Q: The target is a bacterial Rieske domain-containing protein: MSVDVGALDDFVVGEPRQLHVADKVLVGVRIDDEVFVLDDRCSHEEFPLSEGTVDLYSCEIECARHGAMFRLRDGEPMSLPATKPVGYYEVAIRDGRVEVFVP

The starting binder is a nanobody, numbered sequentially along its chain: QVQLQESGGGLVQAGGSLRLSCAVSGSIFRIYLLDWYRQAPGKQRELVASLDLYGRTDYADSVKGRFTITRDNAKNTVYLQMNSLKPEDTAVYYCHALARLSPRTNEAYDYWGQGTQVTVSS

Predicted starting complex, target first:
């Protein structure tokens, strides 16, 4: 199923945005005209990724608590202390609207 | 160029069955939705059945229990099995896809088939 989470233009490039989709708390990150959506919880300490920092060059998000990096395209951990991925969600941009598909 | 081609429509007596097919062709990175819509004369086009990329299905109340949407993953083909057909099912049935063409953008587009006529006589 899909949920409309807002206009693409409402996403500021490089600024994580917390999203509430069904019973999930997620983080959306815009880079150029793409939006990536992950679980908002770092897999190491469950700290909100939406409070972290985005590296536009590497397309990664850093957990603010321990500096663990996660790849935005698939949620894979890219640095310690994280060893497990965060959940990744498929996104469509349709007529300037961002839709998130949740299982 | 993405193309949707419906087939399987026709004339059938009430209580009968038909199976519609929709072949999706072209260069596609990801299909988010595959749906069937229908439009009867003088009416607005309505969603009949939907299938998302996670395999979740949804149906209009008027067809629930009688119609089944399925997908052949190997053929990029979606089907609508229509059982216990009624005269009010008479309409042009359209295949619809929401699809993303490239891994380098989330831009998704709606694609429509030309439609196939289903006529249910009483």
């Amino acid at each position: 199923m899909s949920v409309d989470v807002g206009a693409l233009d409402d996403f500021v490039v490089g600024e994580p945005r917390q999203l509430h989709v069904a019973d999930k708390v997620l983080v959306g990150v815009r880079i150029d005209d793409e939006v990536f959506v992950l679980d908002d919880r770092c897999s190491h300490e469950e700290f909100p990724l939406s409070e972290g920092t985005v590296d536009l060059y590497s397309c990664e998000i850093e957990c603010a608590r321990h500096g663990a990096m996660f790849r935005l395209r698939d949620g894979e951990p890219m640095s310690l202390p994280a060893t497990k991925p965060v959940g990744y969600y498929e996104v469509a941009i349709r007529d300037g609207r961002v839709e998130v598909f949740v299982p | 160029q993405v193309q949707l081609q419906e087939s399987g429509g026709g004339l059938v007596q009430a209580g009968g069955s038909l199976r519609l097919s929709c072949a999706v062709s072209g260069s596609i990175f990801r299909i988010y939705l595959l749906d069937w819509y229908r439009q009867a004369p003088g009416k607005q086009r309505e969603l009949v059945a939907s299938l998302d990329l996670y395999g979740r299905t949804d149906y209009a109340d008027s067809v629930k229990g009688r119609f089944t949407i399925t997908r052949d993953n190997a053929k990029n083909t979606v089907y609508l099995q229509m059982n216990s057909l009624k005269p009010e099912d008479t309409a042009v049935y359209y295949c619809h896809a929401l699809a993303r063409l490239s891994p380098r953008t989330n831009e998704a587009y709606d694609y429509w088939g030309q439609g196939t006529q289903v006529t249910v006589s009483s």

Where do they meet?

A: Mostly along the target's strands, around V91, A92, I93 and F101, with its charged E90 and R94 nearby. All three of the binder's CDR loops take part. The structures and binding effects here are computed, not measured, and may be mistaken.

Q: What happens with Y to V at position 54?

A: The binder's Y54, in CDR2, lies against target F101, V102 and P103 and hydrogen-bonds to the F101 backbone. The replacement brings a large predicted loss. No reliable pose emerges, perhaps because valine lacks both the ring and the hydroxyl.

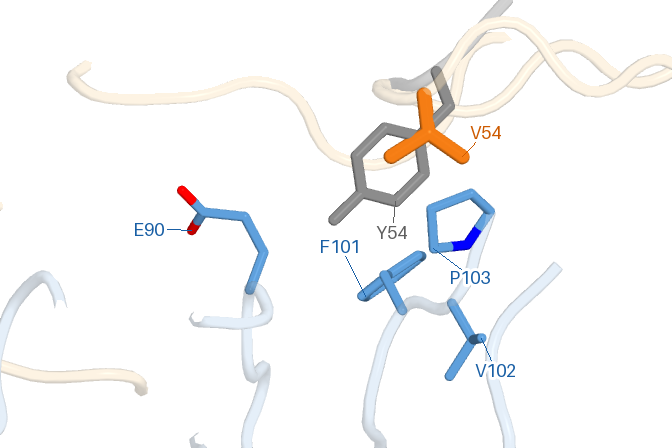
Y to V at position 54, with the old side chain gray, the new one orange, and target E90, F101, V102 and P103 blue. In every panel, a dashed line is a polar contact in that particular model; the description keeps to bonds found in a majority of the models.

Q: And A to P at position 108?

A: A108, in CDR3, shares a backbone hydrogen bond with target I93. The predicted loss is large, and the binder's placement becomes uncertain. Proline has no amide hydrogen and restricts the backbone, which probably disrupts this pairing.

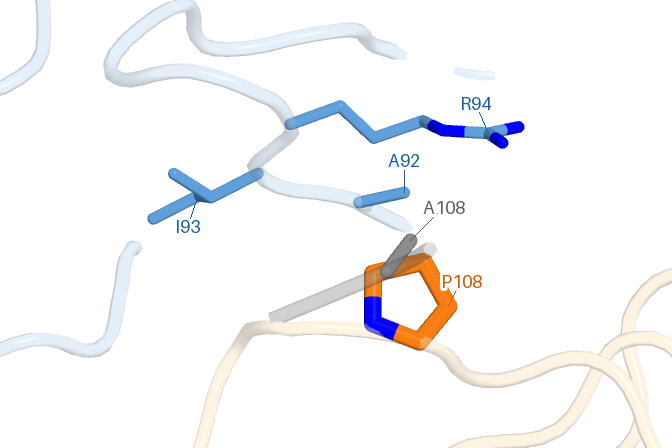
A to P at position 108, beside target A92, I93 and R94.

Q: What about Y to H at position 54 with T to L at position 105?

A: Y54 covers the patch around target F101, while T105 in CDR3 only grazes target D33 and E34. Together they give a large predicted loss, with no dependable pose. Histidine may be too small and polar to replace tyrosine, though the leucine could also contribute.

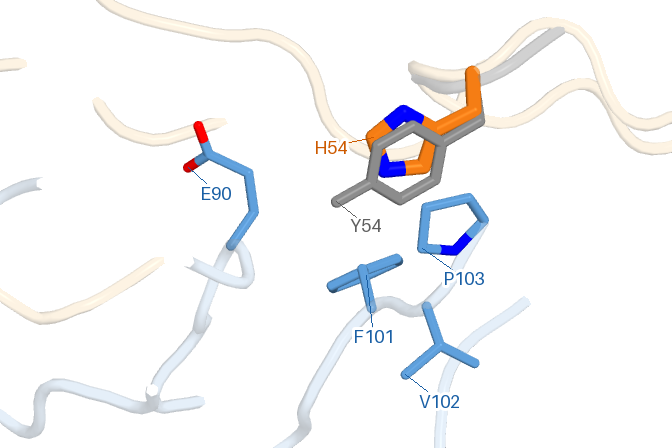
Y to H at position 54, overlaid on the parent's pose near target F101, V102 and P103.

Q: How does D to Y at position 52 fare with Y to R at position 54?

A: In CDR2, D52 hydrogen-bonds to the backbone of target M1, and Y54 to that of target F101. This variant shows a large predicted loss and cannot be placed reliably. Disturbing two neighboring anchors is a plausible cause.

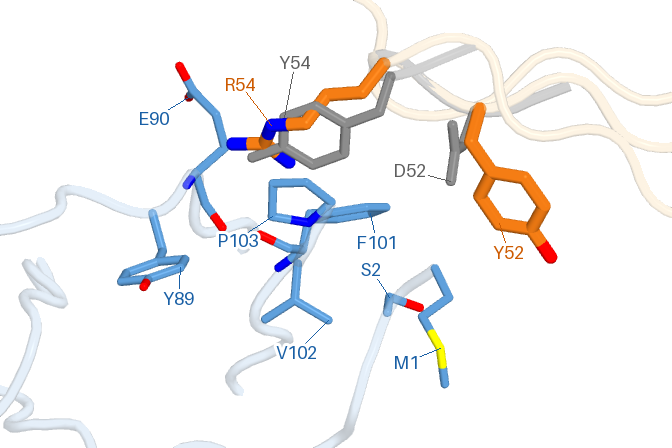
D to Y at position 52 and Y to R at position 54, overlaid on the parent's pose near target M1, F101 and P103.

Q: And Y to I at position 54, alone?

A: It removes the ring lying along target F101 to P103. A large loss is predicted, with no settled pose. Hydrophobicity alone seems insufficient here, since isoleucine offers neither a flat face nor a side-chain hydrogen bond.

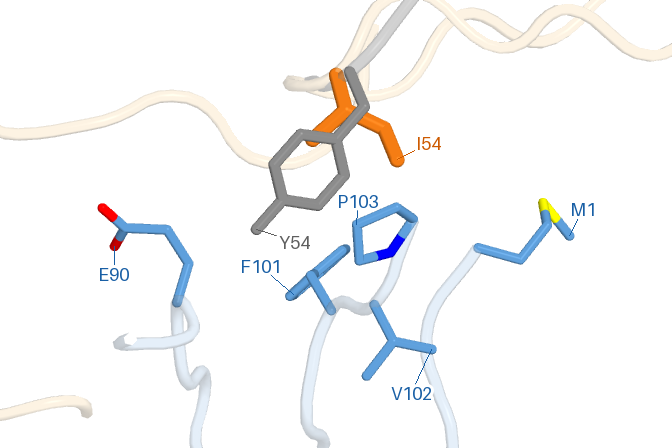
Y to I at position 54, with target M1, F101, V102 and P103.

Q: What does N to W at position 106 do?

A: N106, in CDR3, nestles against target E34 and I93 and hydrogen-bonds to the backbones of target V35, V91 and I93. The result is a large predicted loss. There is no trustworthy pose, but tryptophan is probably too bulky and cannot reproduce the amide's bonds.

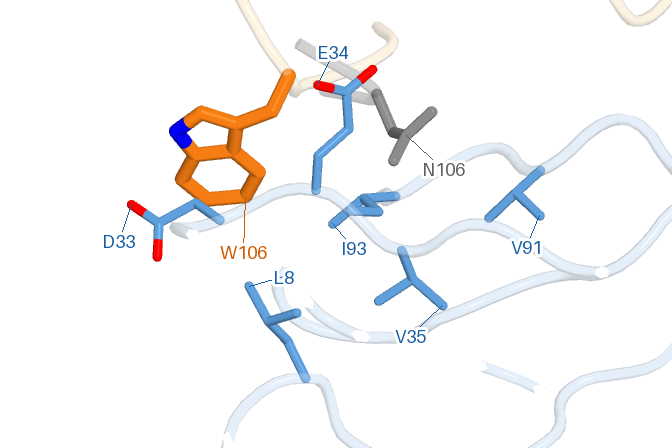
N to W at position 106, among target E34, V35, V91 and I93.

Q: What about R to Q at position 30 with Y to R at position 32?

A: Both are in CDR1. R30 forms a salt bridge with target E90, and Y32 touches target V91, A92 and F101, bonding to the V91 backbone. The pair produces a large predicted loss and an uncertain pose. Removing the bridge could be responsible, as could putting a charge against a nonpolar patch.

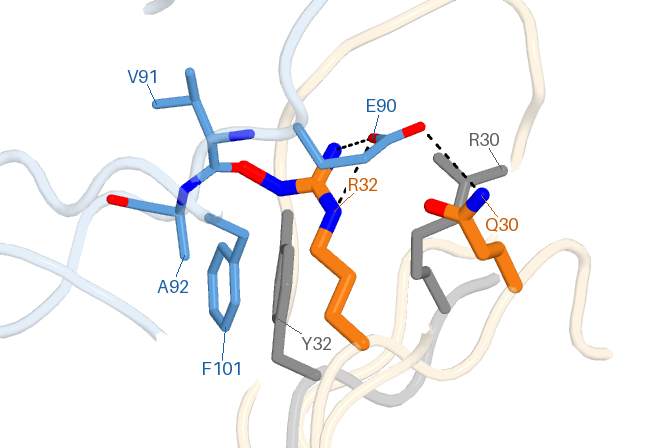
R to Q at position 30 and Y to R at position 32, near target E90, V91, A92 and F101.

Q: And R to H at position 30 with L to W at position 98?

A: R30 pairs with target E90, and L98 in CDR3 rests against target R94. A large predicted loss follows, without a clear pose. Mostly neutral histidine is a poor salt-bridge partner and tryptophan may crowd the site, but their effects cannot be separated.

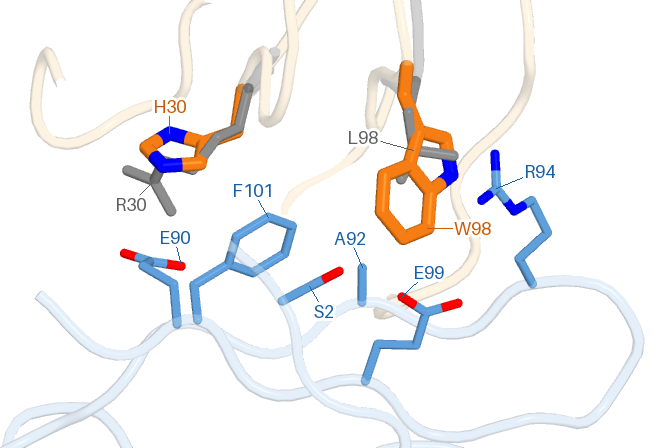
R to H at position 30 and L to W at position 98, near target E90, R94 and F101.

Q: What comes of Y to F at position 54 with N to Y at position 106?

A: Both original side chains bond to target backbone, Y54 at F101 and N106 at V35 and V91. The variant suffers a large predicted loss, and its pose is unresolved. The missing hydroxyl at 54 or the bulky ring at 106 might explain it, so phenylalanine alone remains an open question.

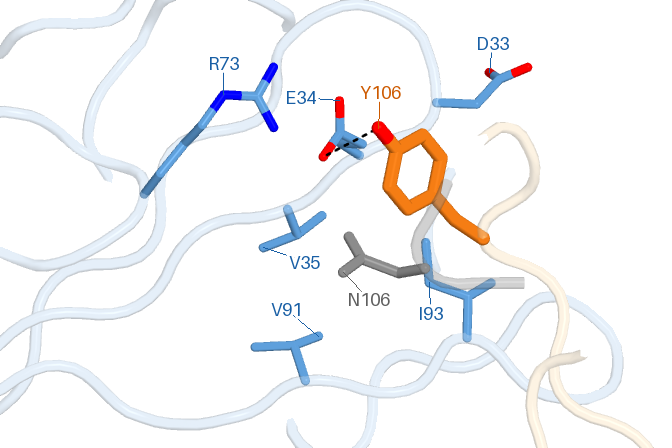
N to Y at position 106, among target E34, V35, V91 and I93.

Q: And Y to L at position 32?

A: Y32 bonds to the backbone of target V91 and touches V91, A92 and F101. This is a predicted gain, and the variant becomes the parent, the design that further replacements build on. L32 keeps contact with target A92 and F101. Binder R100 gains a salt bridge to target E90, while binder N106 trades its hydrogen bond to V91 for packing. The smaller side chain may leave room for that bridge.

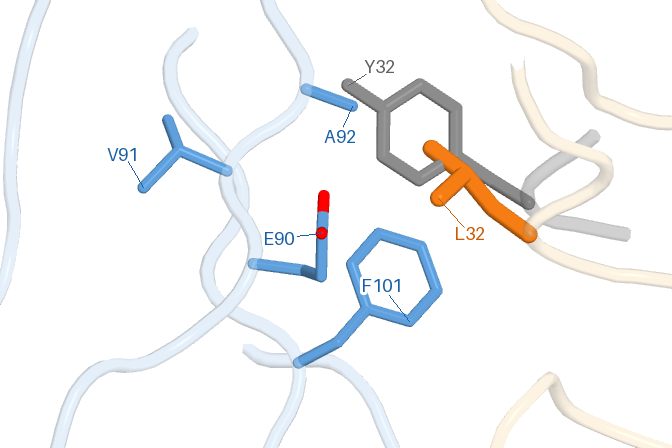
Y to L at position 32, beside target E90, V91, A92 and F101.

Q: What about L to P at position 98 with R to K at position 100?

A: In CDR3, L98 leans on target R94 and R100 bridges to target E90. Against the parent, the predicted loss is large, with no credible pose. Proline may distort the loop, and lysine, though still positive, may not match arginine's reach.

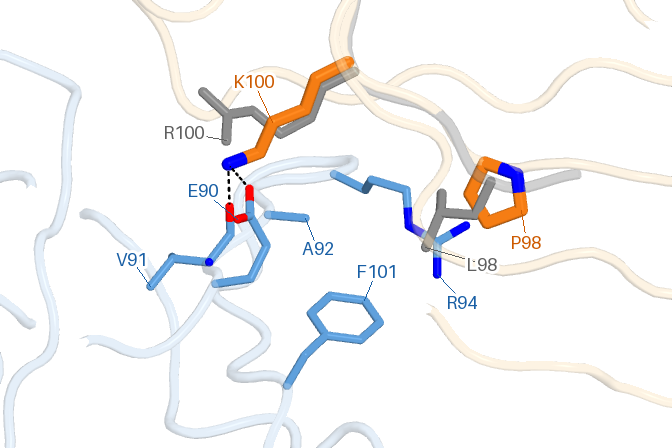
L to P at position 98 and R to K at position 100, near target E90, A92 and R94.

Q: And R to Y at position 30 with L to I at position 98?

A: R30 makes the other salt bridge to target E90, and L98 touches target R94. The outcome is a predicted loss. Y30 and I98 still touch those partners, but the bridge is gone, which seems the likeliest cost. Binder L32 also loses target A92, while binder A108 picks up R94.

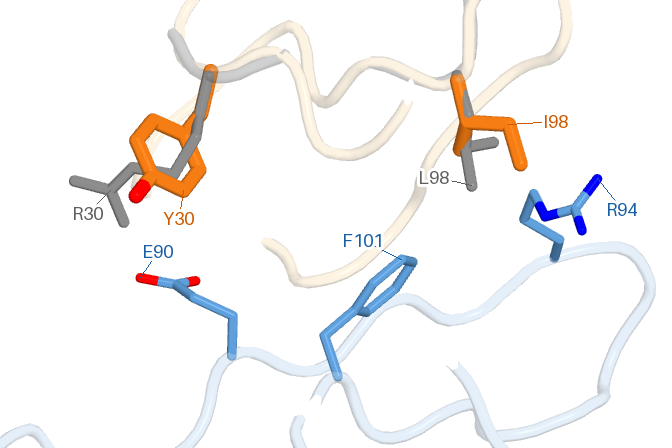
R to Y at position 30 and L to I at position 98, with target E90, R94 and F101.

Q: How about R to H at position 56 with N to Q at position 106?

A: R56, in CDR2, rests on target M1. N106 touches target E34, V91 and I93 and bonds to the V35 and I93 backbones. A gain is predicted, and both replacements carry forward. Q106 keeps all those contacts, while H56 only brushes M1. The contacts do not explain the gain.

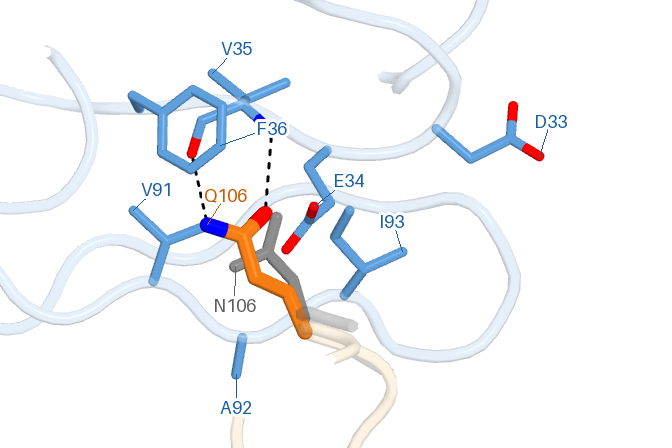
N to Q at position 106, among target E34, V35, V91 and I93.

Q: What happens with L to F at position 98 and E to Y at position 107?

A: L98 touches only target R94, and E107, also in CDR3, hardly reaches target I93. The pair yields a predicted gain and joins the parent. F98 spans target A92, R94 and F101, Y107 lies against target D33 and I93, and binder R30 adds packing on E90. Both rings probably cover more surface, and removing a negative charge near D33 may help, but neither replacement can take sole credit.

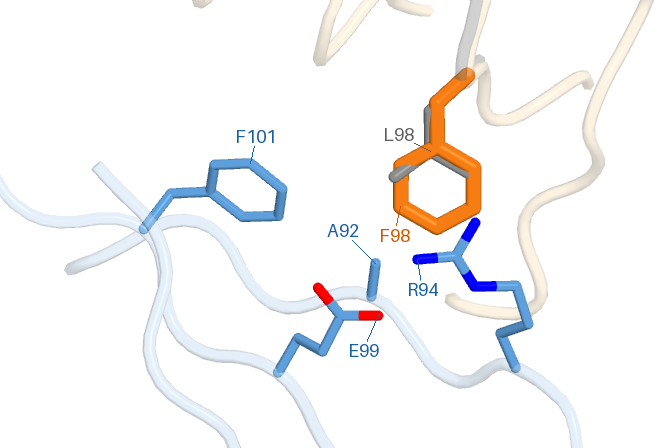
L to F at position 98, beside target A92, R94, E99 and F101.

Q: And A to R at position 108?

A: A108 pairs backbone to backbone with target I93. This variant takes a large predicted loss. The pose shifts, with R108 bridging to target E90 and bonding to the V91 backbone. Binder H56 and Q106 find new contacts, but Y54 loses its bond to target F101, L53 leaves target E90, and F98 leaves target R94. The long side chain seems to gain its bridge by pulling the interface out of register.

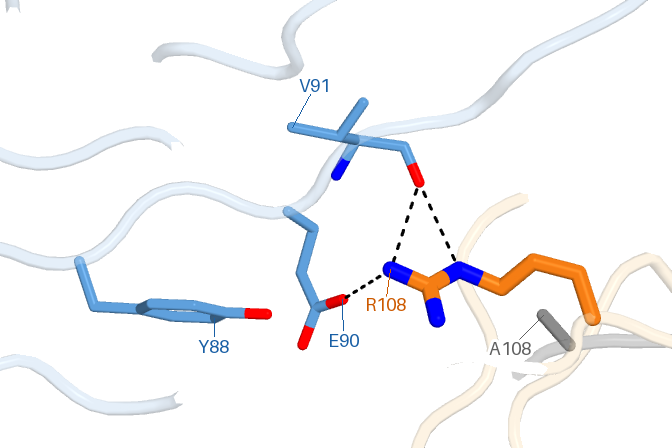
A to R at position 108, with the parent overlaid on the variant's pose near target Y88, E90 and V91.

Q: What about L to F at position 53 with D to N at position 110?

A: L53, in CDR2, sits against target E90 and F101, and D110, in CDR3, forms a salt bridge with target R94. The prediction is a large loss. F53 merely skims E90, and N110 keeps only a hydrogen bond to R94. Poorer fit and the missing charge could both matter.

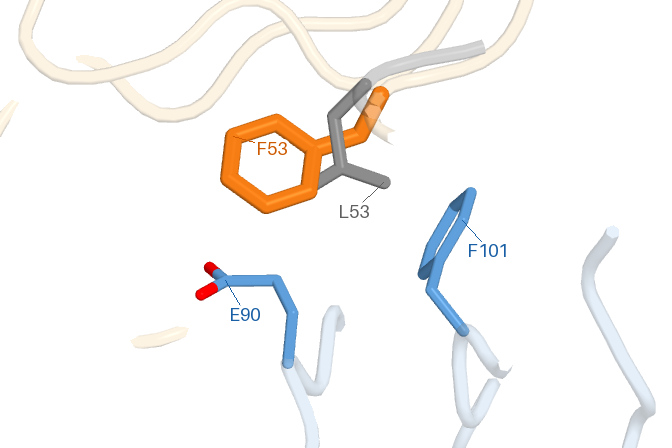
L to F at position 53, beside target E90 and F101.

Q: And L to Y at position 32 with F to L at position 98, restoring the starting residues?

A: In this parent, L32 touches target E90 and F101, and F98 touches target A92, R94 and F101. Reverting them gives a predicted loss. Y32 recovers its original contacts, but binder R100 loses its bridge to E90, and L98 reaches only R94. This supports the idea that tyrosine at 32 obstructs the bridge.

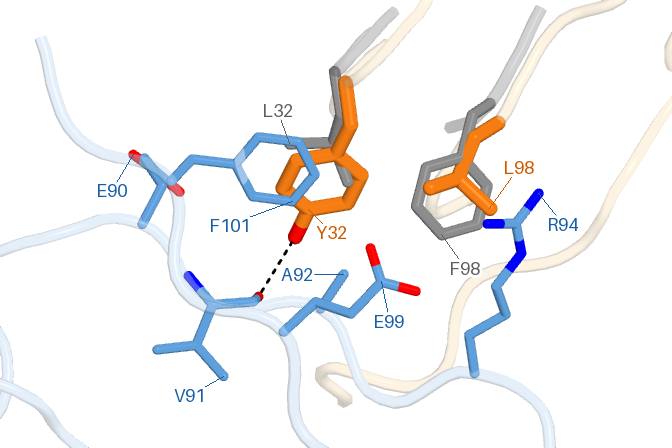
L to Y at position 32 and F to L at position 98, near target E90, V91, R94 and F101.

Q: What does T to I at position 105 do with D to N at position 110?

A: T105 grazes target E34, and D110 pairs with target R94. A large predicted loss results. I105 finds no lasting contact, and N110 makes a hydrogen bond in place of the bridge. Both variants carrying N110 fare badly, suggesting that the charge matters, although neither isolates it.

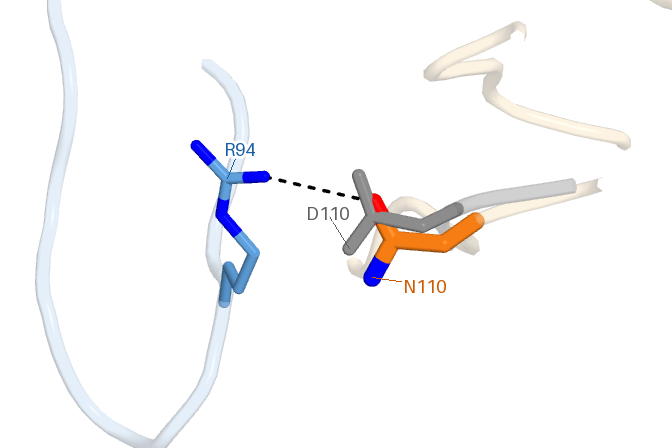
D to N at position 110, facing target R94.

Q: And Y to A at position 54 with R to M at position 100?

A: Y54 lies along target F101 to P103, and R100 bridges to target E90. Here the predicted loss is large. A54 has no stable contact, and M100 touches target A92 instead. Binder L32, L53 and H56 each lose a contact too, so removing both anchors probably loosens their surroundings.

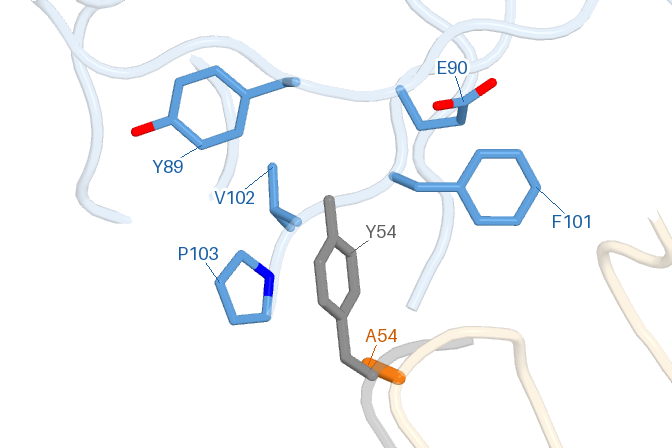
Y to A at position 54, near target E90, F101, V102 and P103.

Q: Which design comes out best overall?

A: The one carrying L32, H56, F98, Q106 and Y107, a large predicted gain over the start with a confidently modelled interface: QVQLQESGGGLVQAGGSLRLSCAVSGSIFRILLLDWYRQAPGKQRELVASLDLYGHTDYADSVKGRFTITRDNAKNTVYLQMNSLKPEDTAVYYCHAFARLSPRTQYAYDYWGQGTQVTVSS

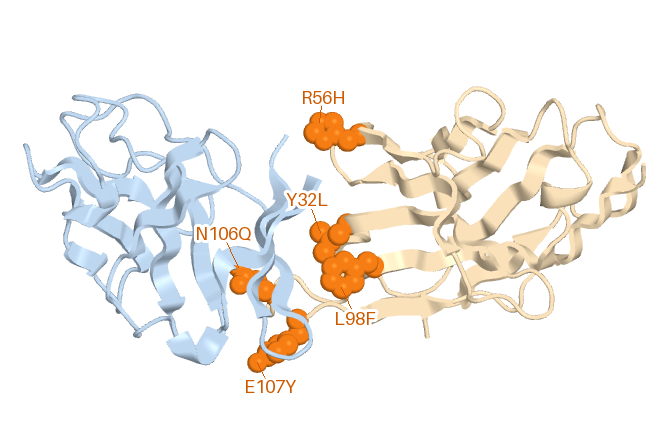
The final complex, with the target pale blue, the binder pale orange and the side chains that differ from the start as orange spheres.

Q: What does this target want from a binder?

A: The predictions favor covering the surface around target F101 with L32, L33, L53 and F98, alongside Y54, which supplies both a ring and a hydrogen bond. They favor complementary charges too: R30 and R100 for target E90, and D110 for target R94. Near target V35 and I93, they favor an amide at 106, tyrosine at 107 and a small residue at 108 that preserves backbone pairing.

They disfavor aliphatic replacements for Y54, bulky rings at 106, proline or arginine at 108, and neutral residues at the salt bridges. Several of these preferences rest on paired replacements, so the clearest evidence concerns positions 32, 54, 106 and 108, each of which is also changed alone.